Editing a nanobody against a DUF1330 protein

The starting design is a 122-residue nanobody that rests its three binding loops, the CDRs, and part of its framework against a DUF1330 domain-containing protein from Pseudomonadota.

Target sequence: MAVVAGEKTWTAPSGMQDFKEKLMSAYVIANYNITNPEAYKAYPRVVGPTIFNHGGEILVADYNSEQSEAGGADVTIVLRFPSKDKAKEWYNSDEYQEIVALRTENSEGFMNFVDEFKMPG

Starting nanobody: QVQLVESGGGLVQAGGSLRLSCAASGRLDSRYYLAWFRRAPGKEREFVAAIRASGRSSYYTDSVKGRFTISRDHAKNTVSLQMNSLRPEDTAVYYCAAIRIEWGPDDDYDSWGQGTRVTVSA

Predicted starting complex, target first:
Amino acid sequence: MAVVAGEKTWTAPSGMQDFKEKLMSAYVIANYNITNPEAYKAYPRVVGPTIFNHGGEILVADYNSEQSEAGGADVTIVLRFPSKDKAKEWYNSDEYQEIVALRTENSEGFMNFVDEFKMPG
Amino acid sequence: QVQLVESGGGLVQAGGSLRLSCAASGRLDSRYYLAWFRRAPGKEREFVAAIRASGRSSYYTDSVKGRFTISRDHAKNTVSLQMNSLRPEDTAVYYCAAIRIEWGPDDDYDSWGQGTRVTVSA
């Protein structure tokens, strides 16, 4: 095991600055079931560049989500953006709107824009 | 790389039933959907029903809901379509498909069967 050269410096780390930068982050969370997989399949094949071009990243694309409670769906997507405004710019972009129907017309579920949690203290 | 072979088509009177079967060869991981499509004379191919390769979730086009049931048999690696209360408008060639969901550039590795004809007479 490599000792992390960074013996932990919990009290004065550059990690505090990284934590503050994360406070500017926002997410897109989608949870849905695919209703027509043949029509849907083009979406994940082309959507990546639309996300990346607007500063987003793909954190989760899980097509086998496990529901521990009722009401969830099989597909979970989590995207990260610098802000809700940036996420909405992506969603409303001509680039994304050209392909959005591949998902919305072939799935049932939701897509939400949410802020990153900020731990007090 | 998944090969699919349909069977069970035929001629049936309106109101009757048929069971279509599709045998898959090869591995079907959790990224696959197994589906039935149909093409009626002079029409475009249309979606009928789909089920997760795991067997957990299924969906049906409105015109067949309540009459058709898709099911998955893991032991035999098959997917079946039970078609009840058949109507003349269900007449079509029915195709089995294994559709893989992938992120990234379009590499079409979907598999399709050759089709099995269903004719529903008045």

Residues are numbered sequentially along each chain, not by an antibody scheme. CDR3 lies along the target helix running from P37 to G48, while CDR2 reaches the target's loop residues Y63, N64 and D74. CDR1 touches both regions, and several framework side chains gather around target E38.

All structures and outcomes here are computed predictions about the interface, not measurements. Each mutant is built on and compared with the reference, meaning the best design so far.

Q: What does P105→A do in CDR3?

A: Predicted binding is improved, and this mutant becomes the reference. Proline and alanine both only graze target R45. Elsewhere, the binder's F47 gains a contact with target P37 and its S30 loses one with target N64. Removing proline's rigid ring may let the loop settle differently, though the local contacts offer no explanation.

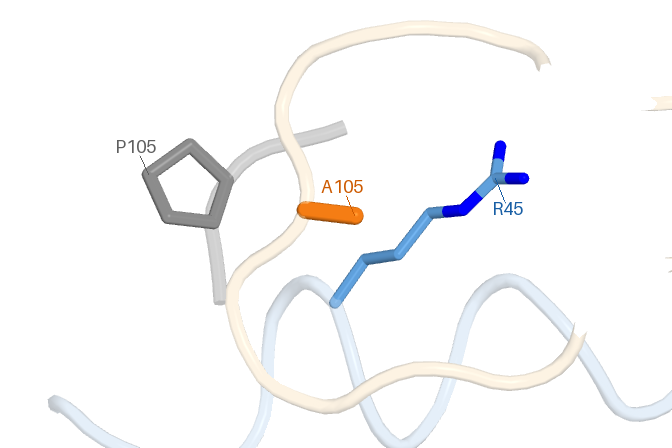
P105→A beside target R45, with the old side chain gray, the new one orange and target residues blue. The close-ups each come from a single predicted structure, whose polar contacts are dashed; some don't hold up in repeat predictions, and the text doesn't count them.

Q: What about shortening a CDR3 side chain with I101→V?

A: Predicted binding is essentially unchanged, so I101 stays. Valine, one carbon smaller, still lies against target Y40 and Y63 but no longer reaches target K41. The binder's F47 also leaves target P37. Neither loss appears to cost much.

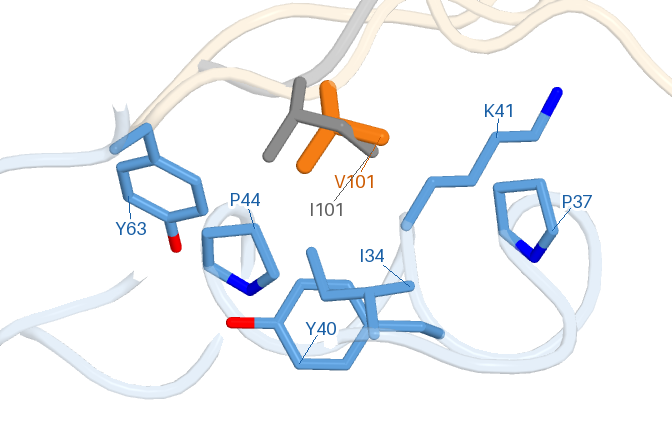
I101→V among target Y40, K41 and Y63.

Q: How does Y59→L fare in CDR2?

A: It ranks worse. Tyrosine hydrogen-bonds to target N33 and rests against target N33 and T35. Leucine, lacking both ring and hydroxyl, keeps only the T35 contact. The binder's F47 and A50 also lose packing along target T35 to P37. This polar patch seems to suit a side chain that can both pack and hydrogen-bond.

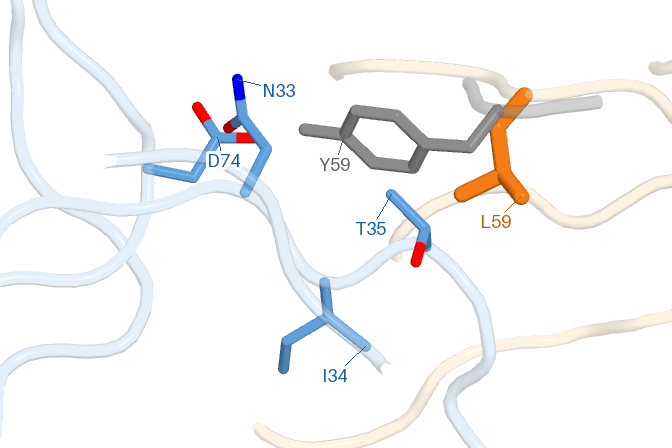
Y59→L near target N33, I34 and T35.

Q: What if Y33→N, Y59→L and I101→F are made together?

A: This mutant is expected to be a far weaker binder, and it cannot be placed reliably on the target. The original side chains, one from each CDR, touch target residues including I34, T35, P37 and Y40. Y59→L is already unfavorable alone, but the further drop cannot be assigned to one edit.

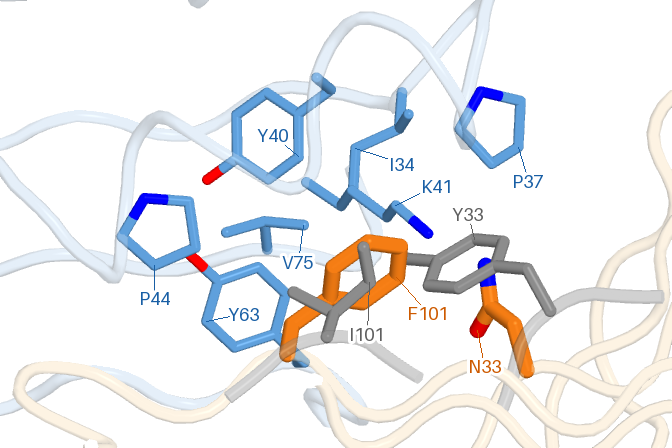
I101→F and Y33→N with target I34, P37, Y40 and Y63.

Q: How do R52→S, E102→F and W103→F work as a set?

A: Predicted binding is reduced. Serine hydrogen-bonds to target D74 but gives up arginine's salt bridge there, along with its hydrogen bonds to target N64 and the Y63 backbone. Phenylalanine at 103 keeps target P44, V47 and I58 and adds G48, yet loses tryptophan's reach to target I51, A61, Y63 and I77. Position 102 hardly meets the target either way. Both shortened side chains are plausible causes, though this mutant does not separate them.

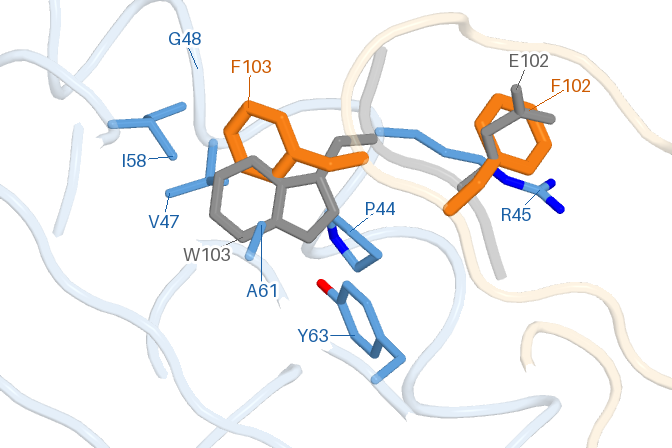
W103→F and E102→F beside target P44, V47, I58 and Y63.

Q: What happens when Y33→E puts a charge in CDR1?

A: It ranks about the same, and the reference stands. Tyrosine covers target I34 and P37, whereas glutamate touches only P37. The binder's R52 also loses its hydrogen bond to target N64. An aromatic ring is apparently not essential at position 33.

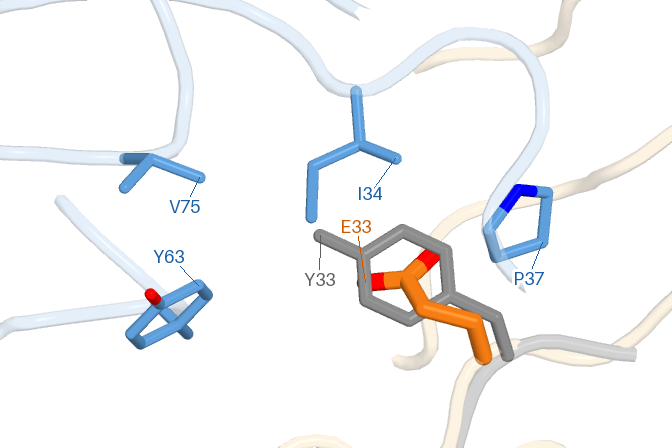
Y33→E next to target I34 and P37.

Q: What comes of combining Y33→F, R52→K and R100→K?

A: The trio is predicted to diminish binding. Phenylalanine preserves the packing against target I34 and P37. Lysine at 52 keeps the hydrogen bonds to target Y63 and N64 but loses the salt bridge with target D74. Target R45 gains a hydrogen bond from the binder's K100 backbone and a salt bridge with its D110. Arginine's broad charged tip may suit target D74 better than lysine's amine does, but the other edits could contribute.

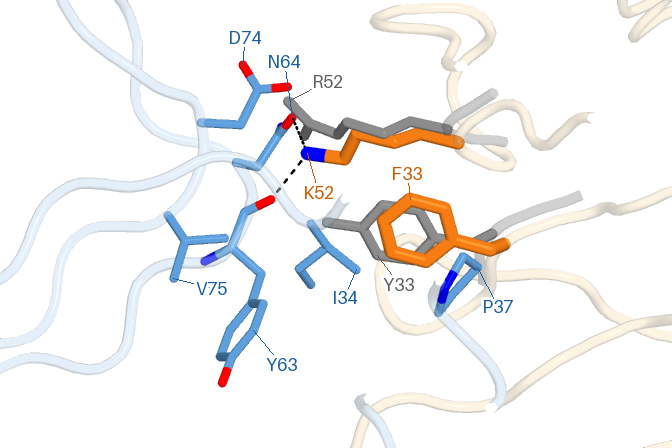
R52→K and Y33→F with target I34, P37, Y63, N64 and D74.

Q: And Y33→H on its own?

A: It is predicted to boost binding, and it joins A105 in the reference. Histidine touches target I34 and P37 just as tyrosine does, while the binder's I101 now reaches target I34 too. The smaller ring may leave room for CDR3 to pack more closely.

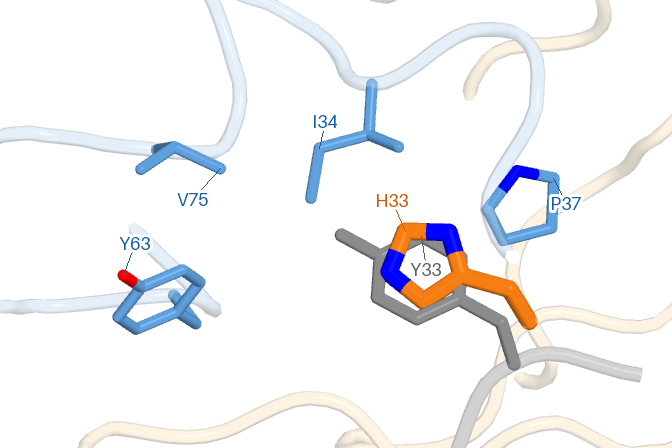
Y33→H beside target I34, P37 and Y63.

Q: What is the effect of R56→I, R100→N and G104→Y?

A: The mutant ranks worse. Isoleucine drops the salt bridge that R56 makes with target D74, and position 100 loses its backbone hydrogen bond to target K41. Tyrosine at 104 retains glycine's backbone bond to target P44 and adds packing against target G48 and F52. The added packing may not repay the lost polar contacts.

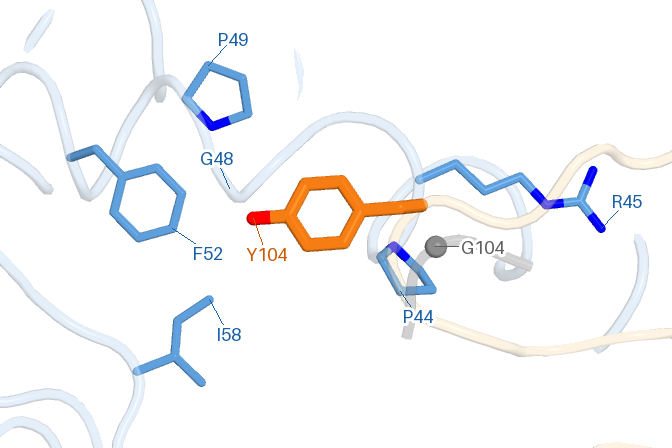
G104→Y near target P44, G48 and F52.

Q: What does Y109→L do in CDR3?

A: Predicted binding is sharply reduced. Neither residue makes a lasting contact with the target, and the only other change is a new contact between the binder's W103 and target I51. The contacts do not explain the drop, though an effect on loop shape is possible.

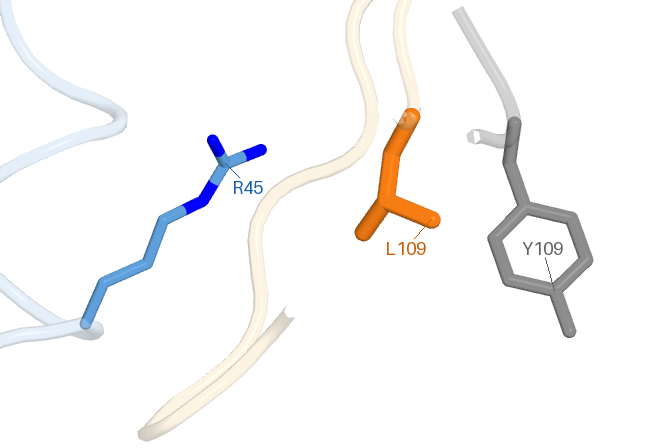
Y109→L shown with target R45.

Q: What if S57→G removes a CDR2 side chain?

A: Predicted binding holds about level, so the reference stays. Serine's hydrogen bond to target D74 disappears, and glycine offers no replacement. The bond may be dispensable because the binder's R52 and R56 already pair with that aspartate.

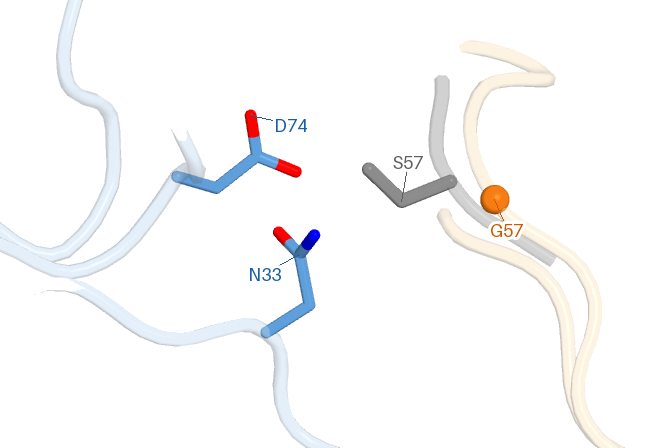
S57→G near target N33 and D74.

Q: How does the charge reversal R52→E fare?

A: It ranks far worse, with no dependable binding position. Arginine forms a salt bridge with target D74 and a hydrogen bond to the backbone of target Y63. Glutamate would put one negative charge beside another, and repulsion is a likely cause.

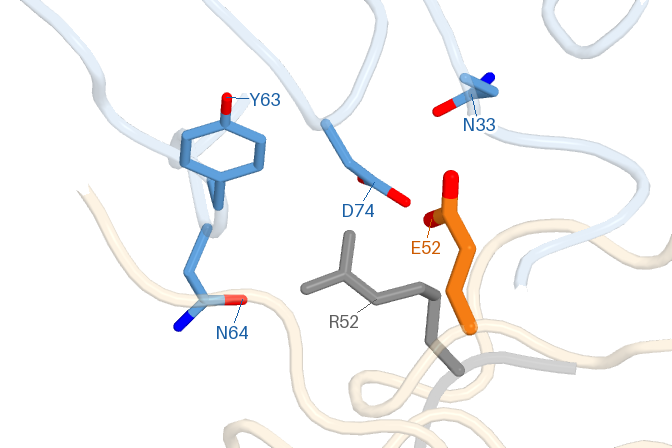
R52→E laid onto the reference's pose, with target Y63, N64 and D74.

Q: What follows from D110→V in CDR3?

A: A much weaker binder is expected, and its placement becomes uncertain. Aspartate lies against target K41 and forms a salt bridge with it. Valine has no charge to offer the lysine, which suggests that this pairing helps anchor the loop.

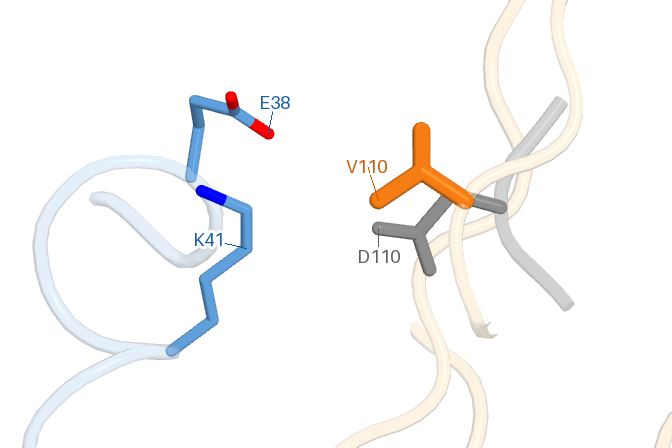
D110→V beside target E38 and K41.

Q: What about a larger side chain in CDR2, A50→I?

A: Predicted binding falls steeply, and no clear arrangement of the complex emerges. Alanine's methyl group sits directly against target P37. There is probably too little room for a branched isoleucine.

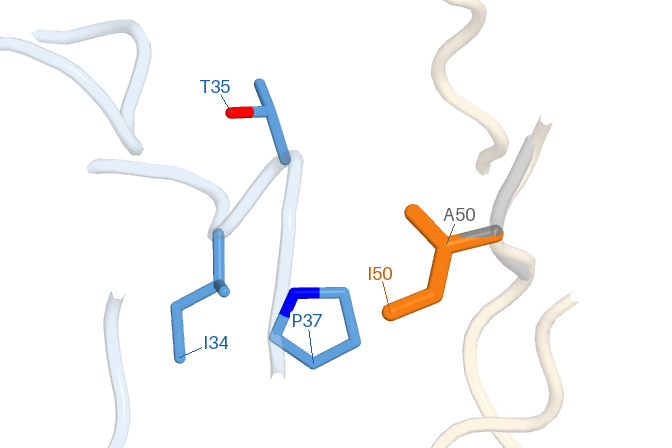
A50→I laid onto the reference's pose, with target I34, T35 and P37.

Q: How do S57→R, A105→Q and D110→Y behave together?

A: They rank far worse, leaving the binding geometry unresolved. In the reference, S57 hydrogen-bonds to target D74, the A105 backbone bonds to target R45, and D110 pairs with target K41. Losing that charge pair would fit the D110→V result, but the other two edits may also matter.

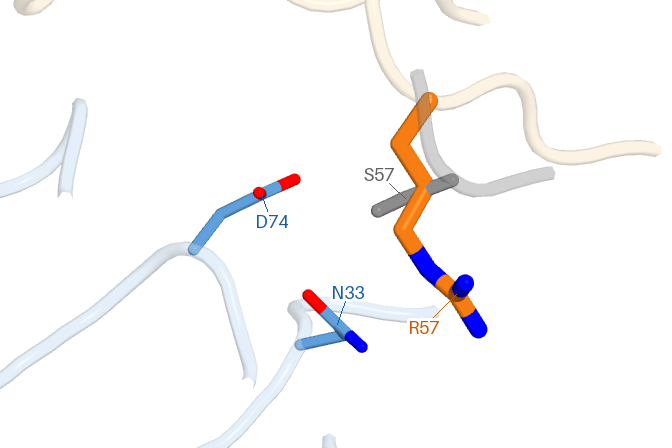
S57→R with target N33 and D74.

Q: What happens with S57→G, R100→Y and Y109→L?

A: Predicted binding is improved, and all three enter the reference. Glycine again gives up the bond to target D74, Y100 keeps the backbone hydrogen bond to target K41, and L109 still has no stable target contact. The binder's R31 gains packing against target N64.

These small shifts do not explain the gain, given that S57→G alone is neutral and Y109→L alone is strongly unfavorable. Perhaps the new tyrosine at 100 takes over a structural role from the one removed at 109, but R100→Y is never tested alone.

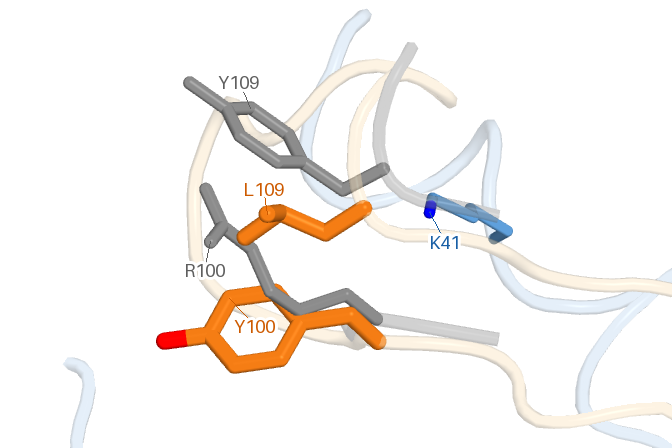
R100→Y and Y109→L with target K41.

Q: What does S30→D do in CDR1?

A: Predicted binding is about unchanged, and S30 is kept. Serine hydrogen-bonds to target N64, while aspartate only brushes it, so that bond seems to contribute little.

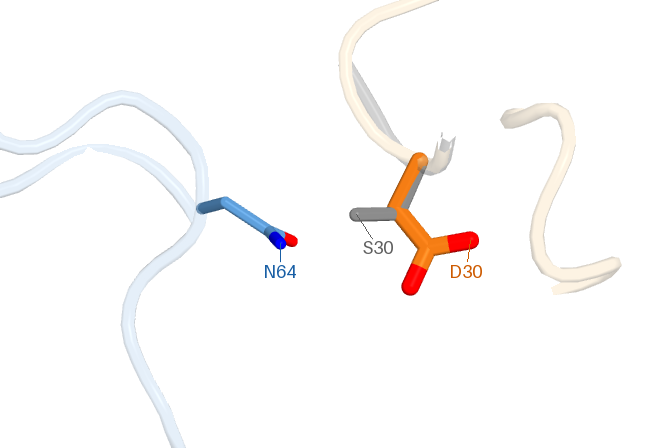
S30→D beside target N64.

The best design overall carries Y33→H, S57→G, R100→Y, P105→A and Y109→L. It ranks far better than the start, and its interface is predicted with confidence.

Final nanobody: QVQLVESGGGLVQAGGSLRLSCAASGRLDSRYHLAWFRRAPGKEREFVAAIRASGRGSYYTDSVKGRFTISRDHAKNTVSLQMNSLRPEDTAVYYCAAIYIEWGADDDLDSWGQGTRVTVSA

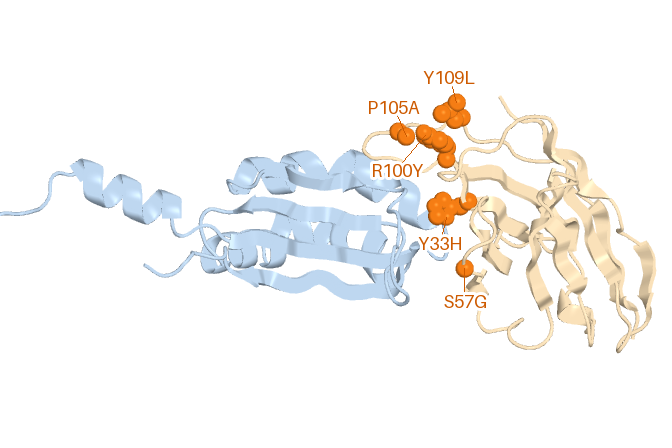
The final complex, with the target pale blue, the binder pale orange and side chains that differ from the start as orange spheres.

For this target, the predictions favor matching charge at two places. Target D74 pairs with the binder's R52 and R56, while target K41 pairs with its D110 and D107, the latter also reaching target R45. Single edits make the clearest case for arginine at 52 and aspartate at 110.

Around those pairs, they favor well-fitted packing: a small alanine at 50 against target P37, histidine at 33 over target I34 and P37, and a hydrogen-bonding tyrosine at 59 by target N33. Isoleucine or valine serves at 101, and tryptophan at 103 rests against target G48 and I58. The binder's F37, R45, I99 and W112 surround target E38, though no edit tests them.

The predictions argue against a negative charge at 52, bulk at 50, leucine at 59 and losing the acid at 110. They also call for care with CDR3 residues that make no lasting target contact: leucine at 109 is favored here only in the company of G57 and Y100.